Scientist: The surface this minibinder covers is a mostly helical stretch of a DNA-binding protein from Cryobacterium, with hydrophobic patches among charged side chains.

The target is MSNAEHGTDNDAGGSSTSPGTNEAGSTGTGGTQTGGTEAIVPVPHAAGQSSEQRARKAEQESRLQLLRSKAAVARSEVDAMAAMRLDPETLEDLLINATPSEAARLRKSEHAISERVAEARARADAAEAEYEQAVLDEFDEAER

The starting binder is SPSEELKQTVFERIAGVEKFVKEQFEILGPGFKGIRRMIQRPFLKFKSPALSELNALMVATVEAKLAEANQ

Computed backbone of the complex, before any changes:
Amino acid sequence: MSNAEHGTDNDAGGSSTSPGTNEAGSTGTGGTQTGGTEAIVPVPHAAGQSSEQRARKAEQESRLQLLRSKAAVARSEVDAMAAMRLDPETLEDLLINATPSEAARLRKSEHAISERVAEARARADAAEAEYEQAVLDEFDEAER
Amino acid sequence: SPSEELKQTVFERIAGVEKFVKEQFEILGPGFKGIRRMIQRPFLKFKSPALSELNALMVATVEAKLAEANQ
């Protein structure tokens, strides 16, 4: 049983409108020539979708997916770095019970973690902006 | 090679995070061992939990995006 075709993007031509098929046609046969519908009018293959155009579109999509994934990685790093910070109540309890030397090291580490979060956030913001700009550029190109 | 570029990016970020975590343990020193484990245990349990969560999230994100690209 034929049905079929795939590659439906460029499949085809014509042979298949065939939904059609239908039980038309062949039937009455004696009295009416049932002419061949030899050609289902071929729908022109989709003009403007050459394999080169599809390859370019696929590369553009792959580039966008790469940028989106890089932005997601950068944002996940923000979350991981932020999770290293002590909550304020825990930090206060530790400082109350700490020697001056221990308190200085706790504060130094918490400060370094906060700076690291800020750096990761800046990197994530930049990566997200790059993705968003690439989306806009692709949209503008498609409209020409 | 976009998937290789993404994998390299993930590796570099994980390595940087791991280095930073080690630097914090050096700042805190051995006298904070119990405090470090008690307070950061969810993020440092068994081989640096913060790194493990980041790695798992990044790997899952990469795999999901590759699957979408290959539909």

How do they meet?

Colleague: Mainly through the binder's first helix, which runs from target L66 past M81 to L106. All structures and outcomes here are computed, not measured. Each design alters the parent sequence, meaning the best binder so far.

Scientist: Binder L6 rests on target L66, S69 and K70, and binder F20 on M81, M84, A112, I113 and R116. Would L6->Q with F20->Y make the binder better?

Colleague: Probably not; it looks far worse, and no reliable binding position emerges. Both replacements add polar groups, which may be costly to bury.

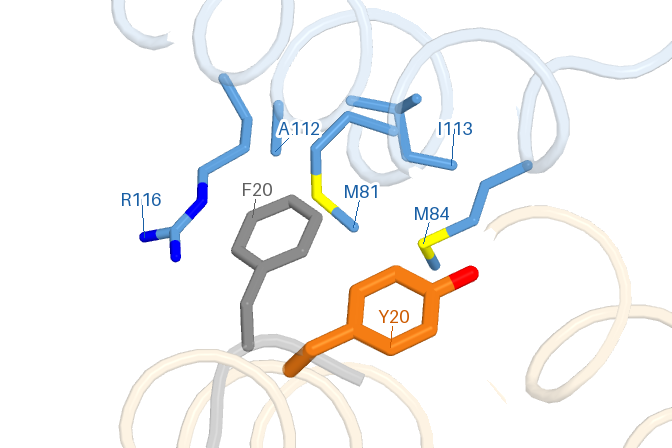
F20->Y overlaid on the parent pose near target M81, I113 and R116, with the old side chain gray, the new orange and target residues blue. In every panel, a dashed line is a polar contact in that particular model; the text goes by what most predictions agree on, which may be fewer bonds.

Scientist: Binder P2 touches target L66, and binder Q24 hydrogen-bonds to S109. What impact do P2->Q and Q24->W have?

Colleague: Predicted binding strength falls sharply, leaving the placement uncertain. Bulky tryptophan may not fit where glutamine meets the serine, though either replacement could be responsible.

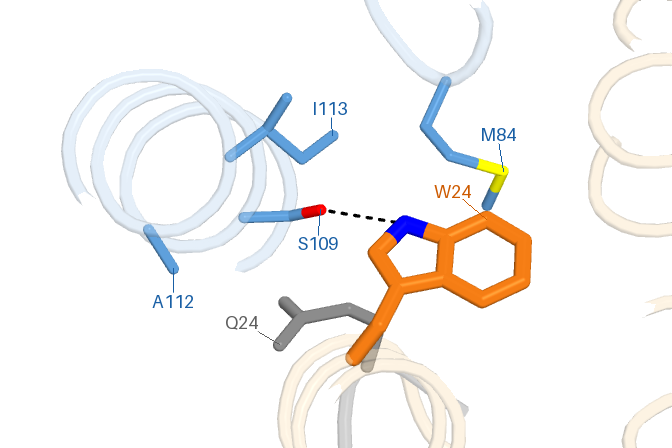
Q24->W near target M84, S109, A112 and I113.

Scientist: Binder R13 forms a salt bridge with target E77, near R116 and R123. What is your estimate for R13->D, with L6->Y at the target's L66 patch?

Colleague: Binding weakens greatly, by this estimate. Binder Y6 trades target K70 for V73, while binder D13 faces E77, probably turning attraction into repulsion.

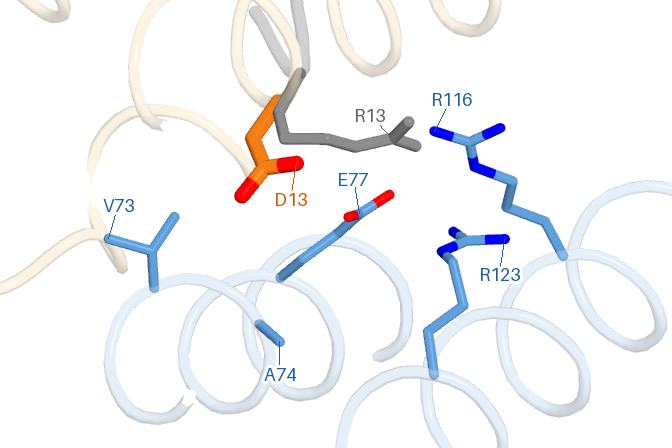
R13->D near target E77, R116 and R123.

Scientist: Binder E5 touches target L66 and pairs with K70, while binder F43 has no lasting contact. Is the binder improved by E5->R and F43->M?

Colleague: It appears not; predicted binding worsens. The binder shifts, and its R5 only grazes L66. Losing the salt bridge is a plausible cause.

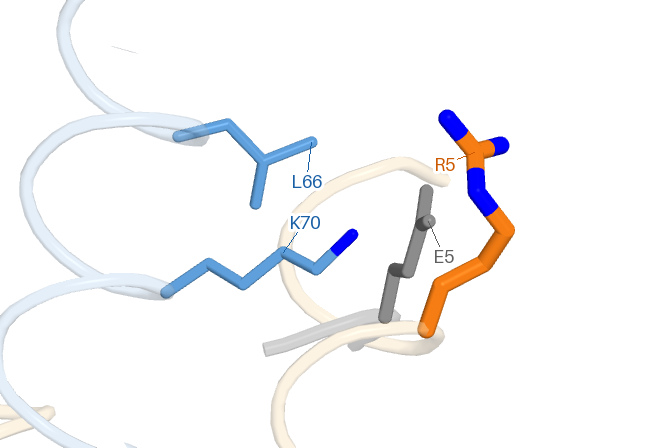
E5->R beside target L66 and K70.

Scientist: What is the expected outcome of P2->D, at the proline touching target L66, and R36->Q, at a second-helix position without steady contact?

Colleague: Probably improved binding, so both enter the parent sequence. Binder D2 keeps L66 and hydrogen-bonds to target S62. The binder shifts, its V10 leaving target V73 while its I35, I39 and P42 reach target L86, M84 and A83. The new bond and second-helix packing may both help, but neither replacement is tested alone.

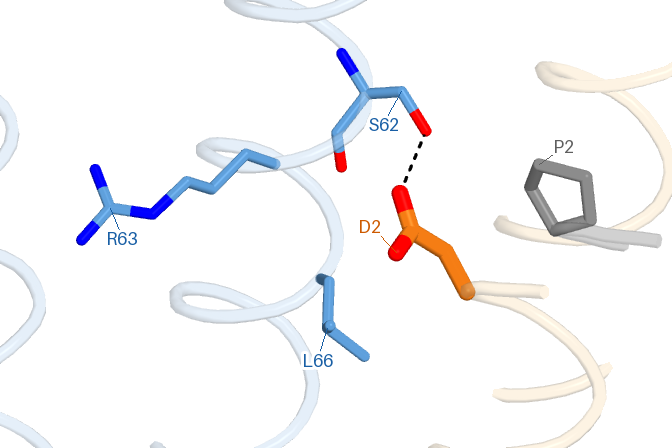
P2->D near target S62, R63 and L66, with the old binder overlaid on the new pose.

Scientist: Neither binder P30, in the loop, nor T61, in the second helix, steadily touches the target. Would P30->S with T61->I help?

Colleague: Probably not; predicted binding is far worse. Neither new residue makes steady contact, but the binder moves, gaining packing at target V73 and S76 while its I35 and I39 lose L86 and M84. The contacts don't explain why it moves.

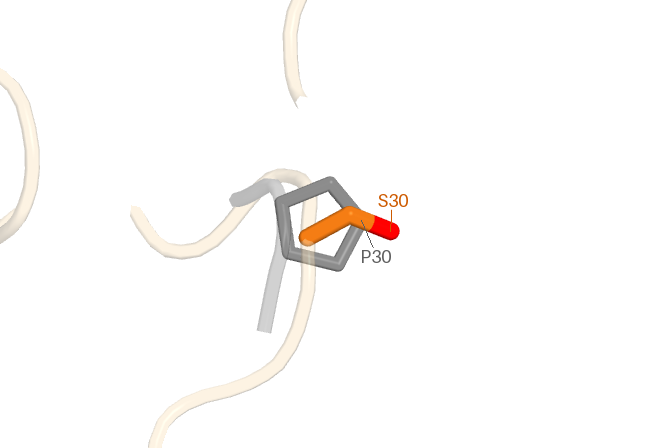
P30->S, with no target residue close enough to draw.

Scientist: Binder P42 lies against target A80, A83 and M84. What happens when P42->Q accompanies P30->S?

Colleague: Predicted binding strength increases, and both join the parent sequence. Binder Q42 retains A83 and M84, and binder M38 gains M84, although binder V17, V21 and F46 lose some packing. Removing a proline may regularize the second helix. Since this design and the previous one share P30->S, their difference points to the accompanying replacements.

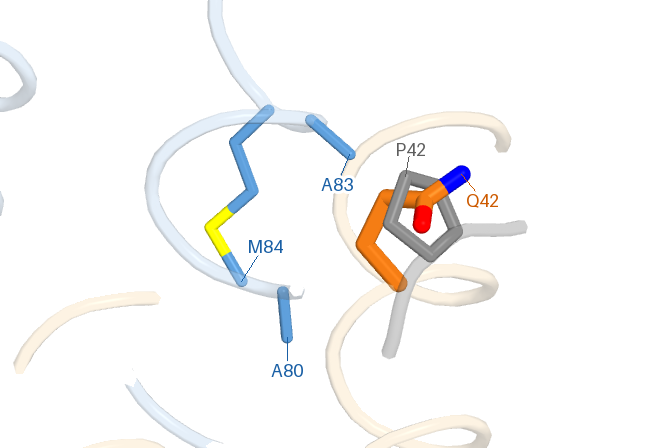
P42->Q beside target A80, A83 and M84.

Scientist: The binder's loop residue F32 covers target E102 and L106, and its A60 brushes Q65. Do F32->I and A60->L strengthen, weaken or preserve binding?

Colleague: They weaken it greatly, by this estimate. Binder L60 settles against Q65, but I32 keeps only L106. Isoleucine may lack the ring's reach.

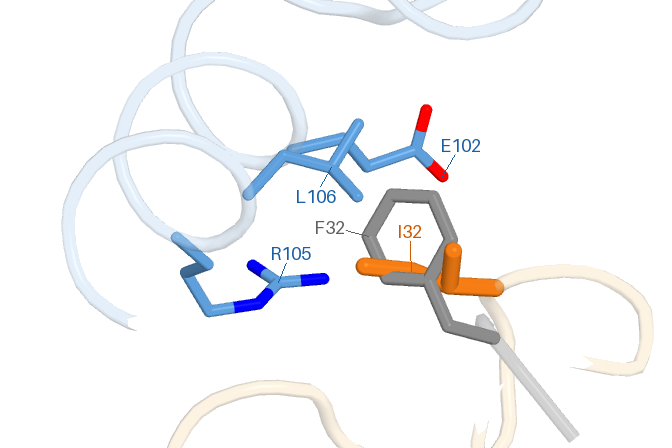
F32->I near target E102, R105 and L106.

Scientist: Is the binder improved by L6->V and Q24->N, at its contacts with the target's L66 patch and S109?

Colleague: It appears not; modelled binding is much worse, with no dependable pose. Both replacements preserve chemical character but shorten the side chain, suggesting that length matters.

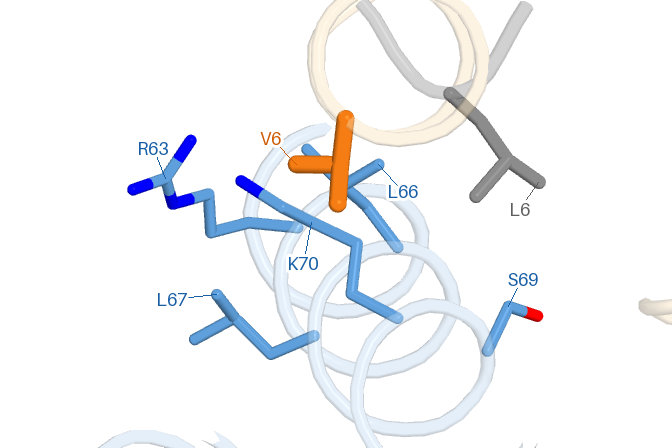
L6->V overlaid on the parent pose near target L66, S69 and K70.

Scientist: Binder E5 pairs with target K70, while binder L28 touches L106 and S109 and makes a backbone hydrogen bond to R105. What should we expect from E5->I and L28->T?

Colleague: Probably greatly diminished binding. The binder shifts, its I5 has no steady partner, and its T28 merely skims R105 and S109. It likely loses support at both ends of the helix.

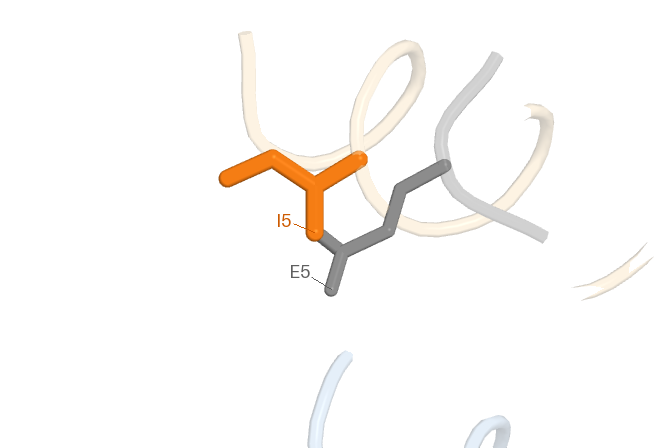
E5->I, with the old binder overlaid on the new pose and no target residue close enough to draw.

Scientist: Binder F20 sits among target M81, A112, I113 and R116, and binder F46 against V73, S76 and E77. Would F20->Y with F46->L be better?

Colleague: Probably not; it looks far worse. Binder Y20 keeps its neighbors and hydrogen-bonds to the I113 backbone, but binder L46 loses V73 and binder L28 loses L106. The added bond apparently cannot offset the lost packing or the cost of burying a hydroxyl.

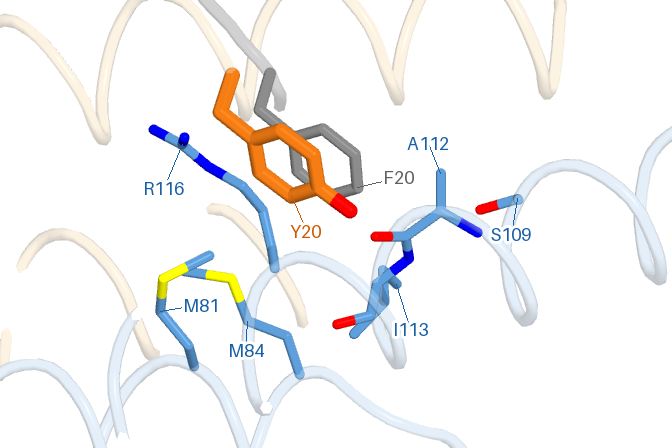
F20->Y among target M81, A112, I113 and R116.

Scientist: What is the impact of L6->A and F20->K, where the binder meets the target's L66 and M81 patches?

Colleague: Computed binding strength drops steeply, and no convincing arrangement appears. Alanine probably leaves a gap, while lysine brings positive charge into a largely hydrophobic site beside target R116.

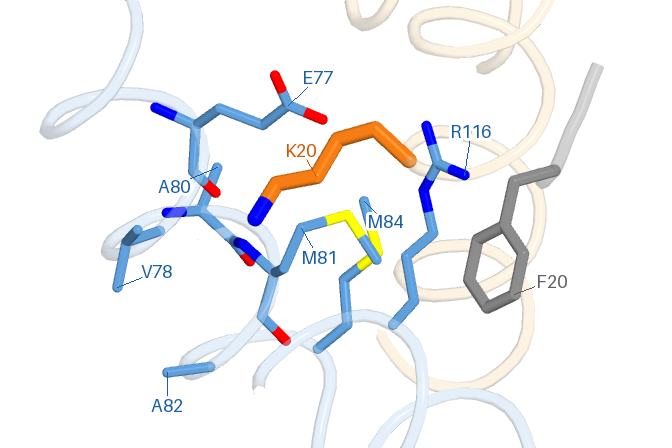
F20->K overlaid on the parent pose near target M81, M84 and R116.

Scientist: Binder L28 leans on target L106 and S109, and binder A56 grazes Q65. What is your estimate for L28->D with A56->Y?

Colleague: Much weaker binding, by this estimate, with no settled placement. Aspartate is probably a poor partner for target L106, though tyrosine's bulk could also interfere.

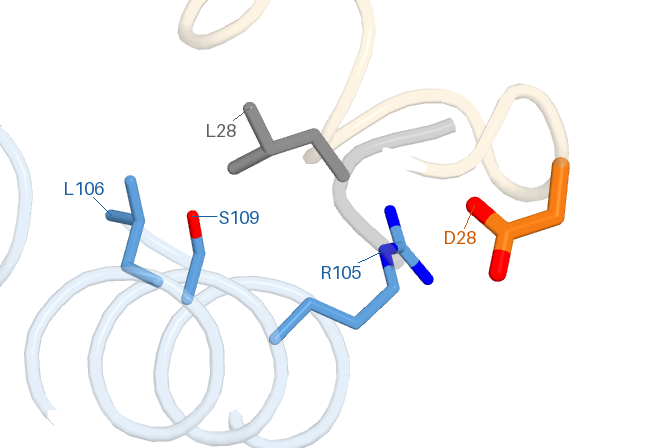
L28->D overlaid on the parent pose near target R105, L106 and S109.

Scientist: Binder G16 makes a backbone hydrogen bond to target R116. Is the binder improved by G16->F, with L28->E beside target L106?

Colleague: It appears not; predicted binding worsens greatly, and the pose is unresolved. A ring may crowd the close approach that glycine allows, and glutamate again puts charge against a leucine.

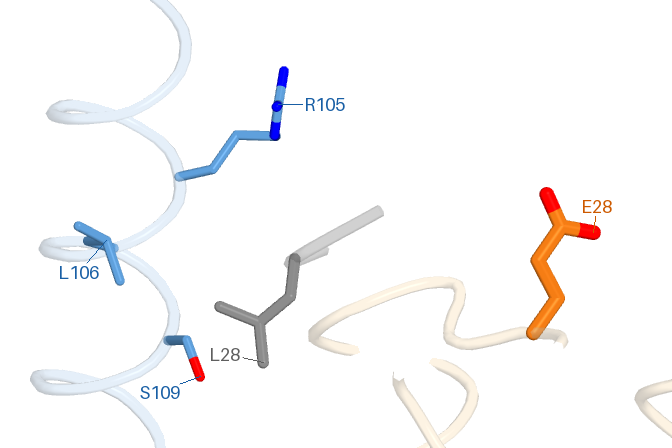
L28->E overlaid on the parent pose near target R105, L106 and S109.

Scientist: Returning to the contacts with target L66 and S109, what is expected from L6->P and Q24->N?

Colleague: Probably much poorer binding, without a trustworthy pose. Proline may disrupt the first helix, and asparagine may fall short of the serine.

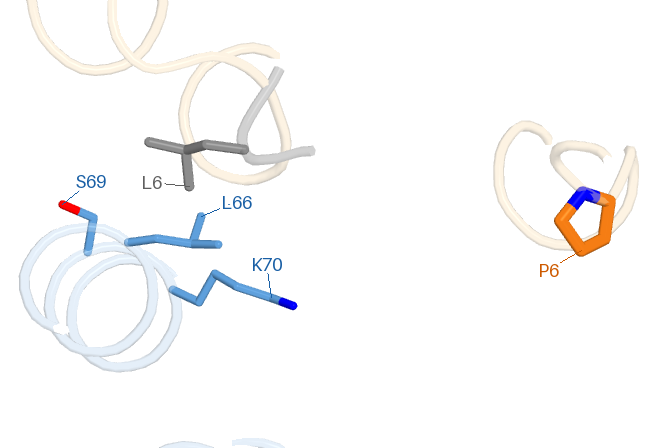
L6->P overlaid on the parent pose near target L66, S69 and K70.

Scientist: Binder R13 pairs with target E77, which binder V17 also touches. Would R13->E with V17->I make a better binder?

Colleague: Probably not; it looks worse. Binder I17 keeps its contact, but E13 sets negative charge beside E77, and binder G16 loses its bond to R116. As with aspartate, repulsion seems to outweigh any attraction to the target's nearby arginines.

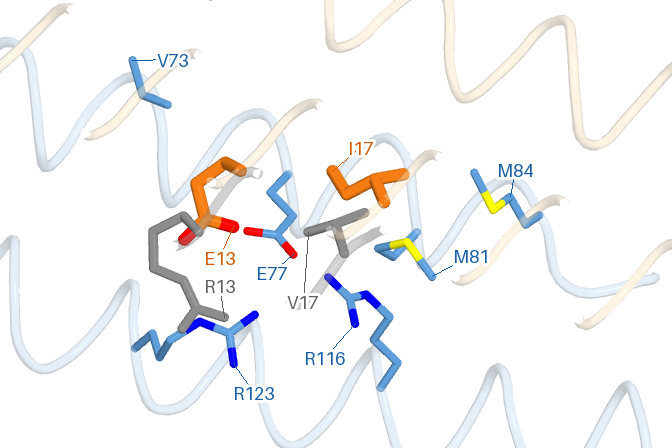
R13->E and V17->I near target E77, M81, R116 and R123.

Scientist: Binder L6 spans target L66, S69 and K70, while binder V10 hardly reaches V73. How do L6->F and V10->W affect binding?

Colleague: Predicted strength decreases. Binder W10 covers all those target residues, but F6 keeps only L66, and binder D2, E5 and T9 lose contacts with S62, L66 and K70, respectively. The large rings may pry the start of the helix away.

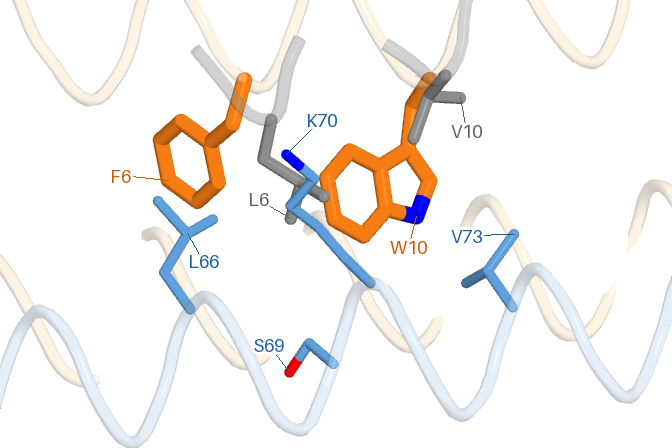
L6->F and V10->W near target L66, S69, K70 and V73.

Scientist: Which design is best overall?

Colleague: The one carrying P2->D, P30->S, R36->Q and P42->Q. It is predicted to bind far better than the start, with a confidently modelled interface.

Its sequence is SDSEELKQTVFERIAGVEKFVKEQFEILGSGFKGIQRMIQRQFLKFKSPALSELNALMVATVEAKLAEANQ

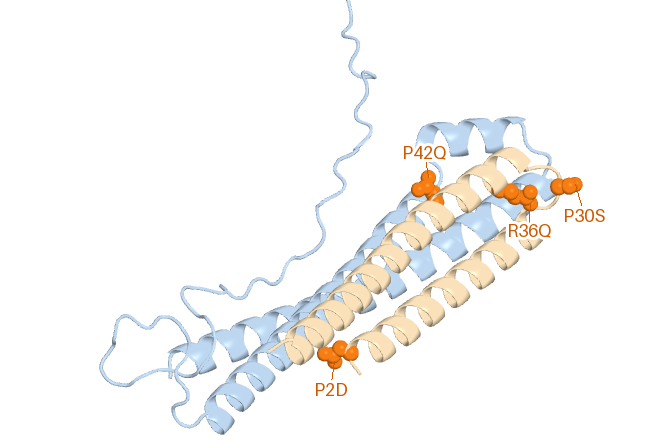
The final complex, with the target pale blue, the binder pale orange and the changed side chains as orange spheres.

Scientist: So what does this target want from a binder?

Colleague: The predictions favor fitted hydrophobic side chains: binder L6 on target L66, F20 between target M81 and I113, and L28 and F32 on target L106. Around them, they favor complementary polar partners, with binder D2 at target S62, acidic E5 at K70, basic R13 at E77 and Q24 at S109, plus a small G16 beside R116. In the second helix, binder I35 covers target L86 and L94, binder M38, I39 and Q42 gather at M84, and aromatic F46 reaches V73.

Because the replacements come in pairs, these individual preferences are inferences. With that caution, the predictions favor avoiding acids at binder positions 13 and 28, added polarity at 20, loss of the acid at 5, and larger or smaller side chains at 6 and 24.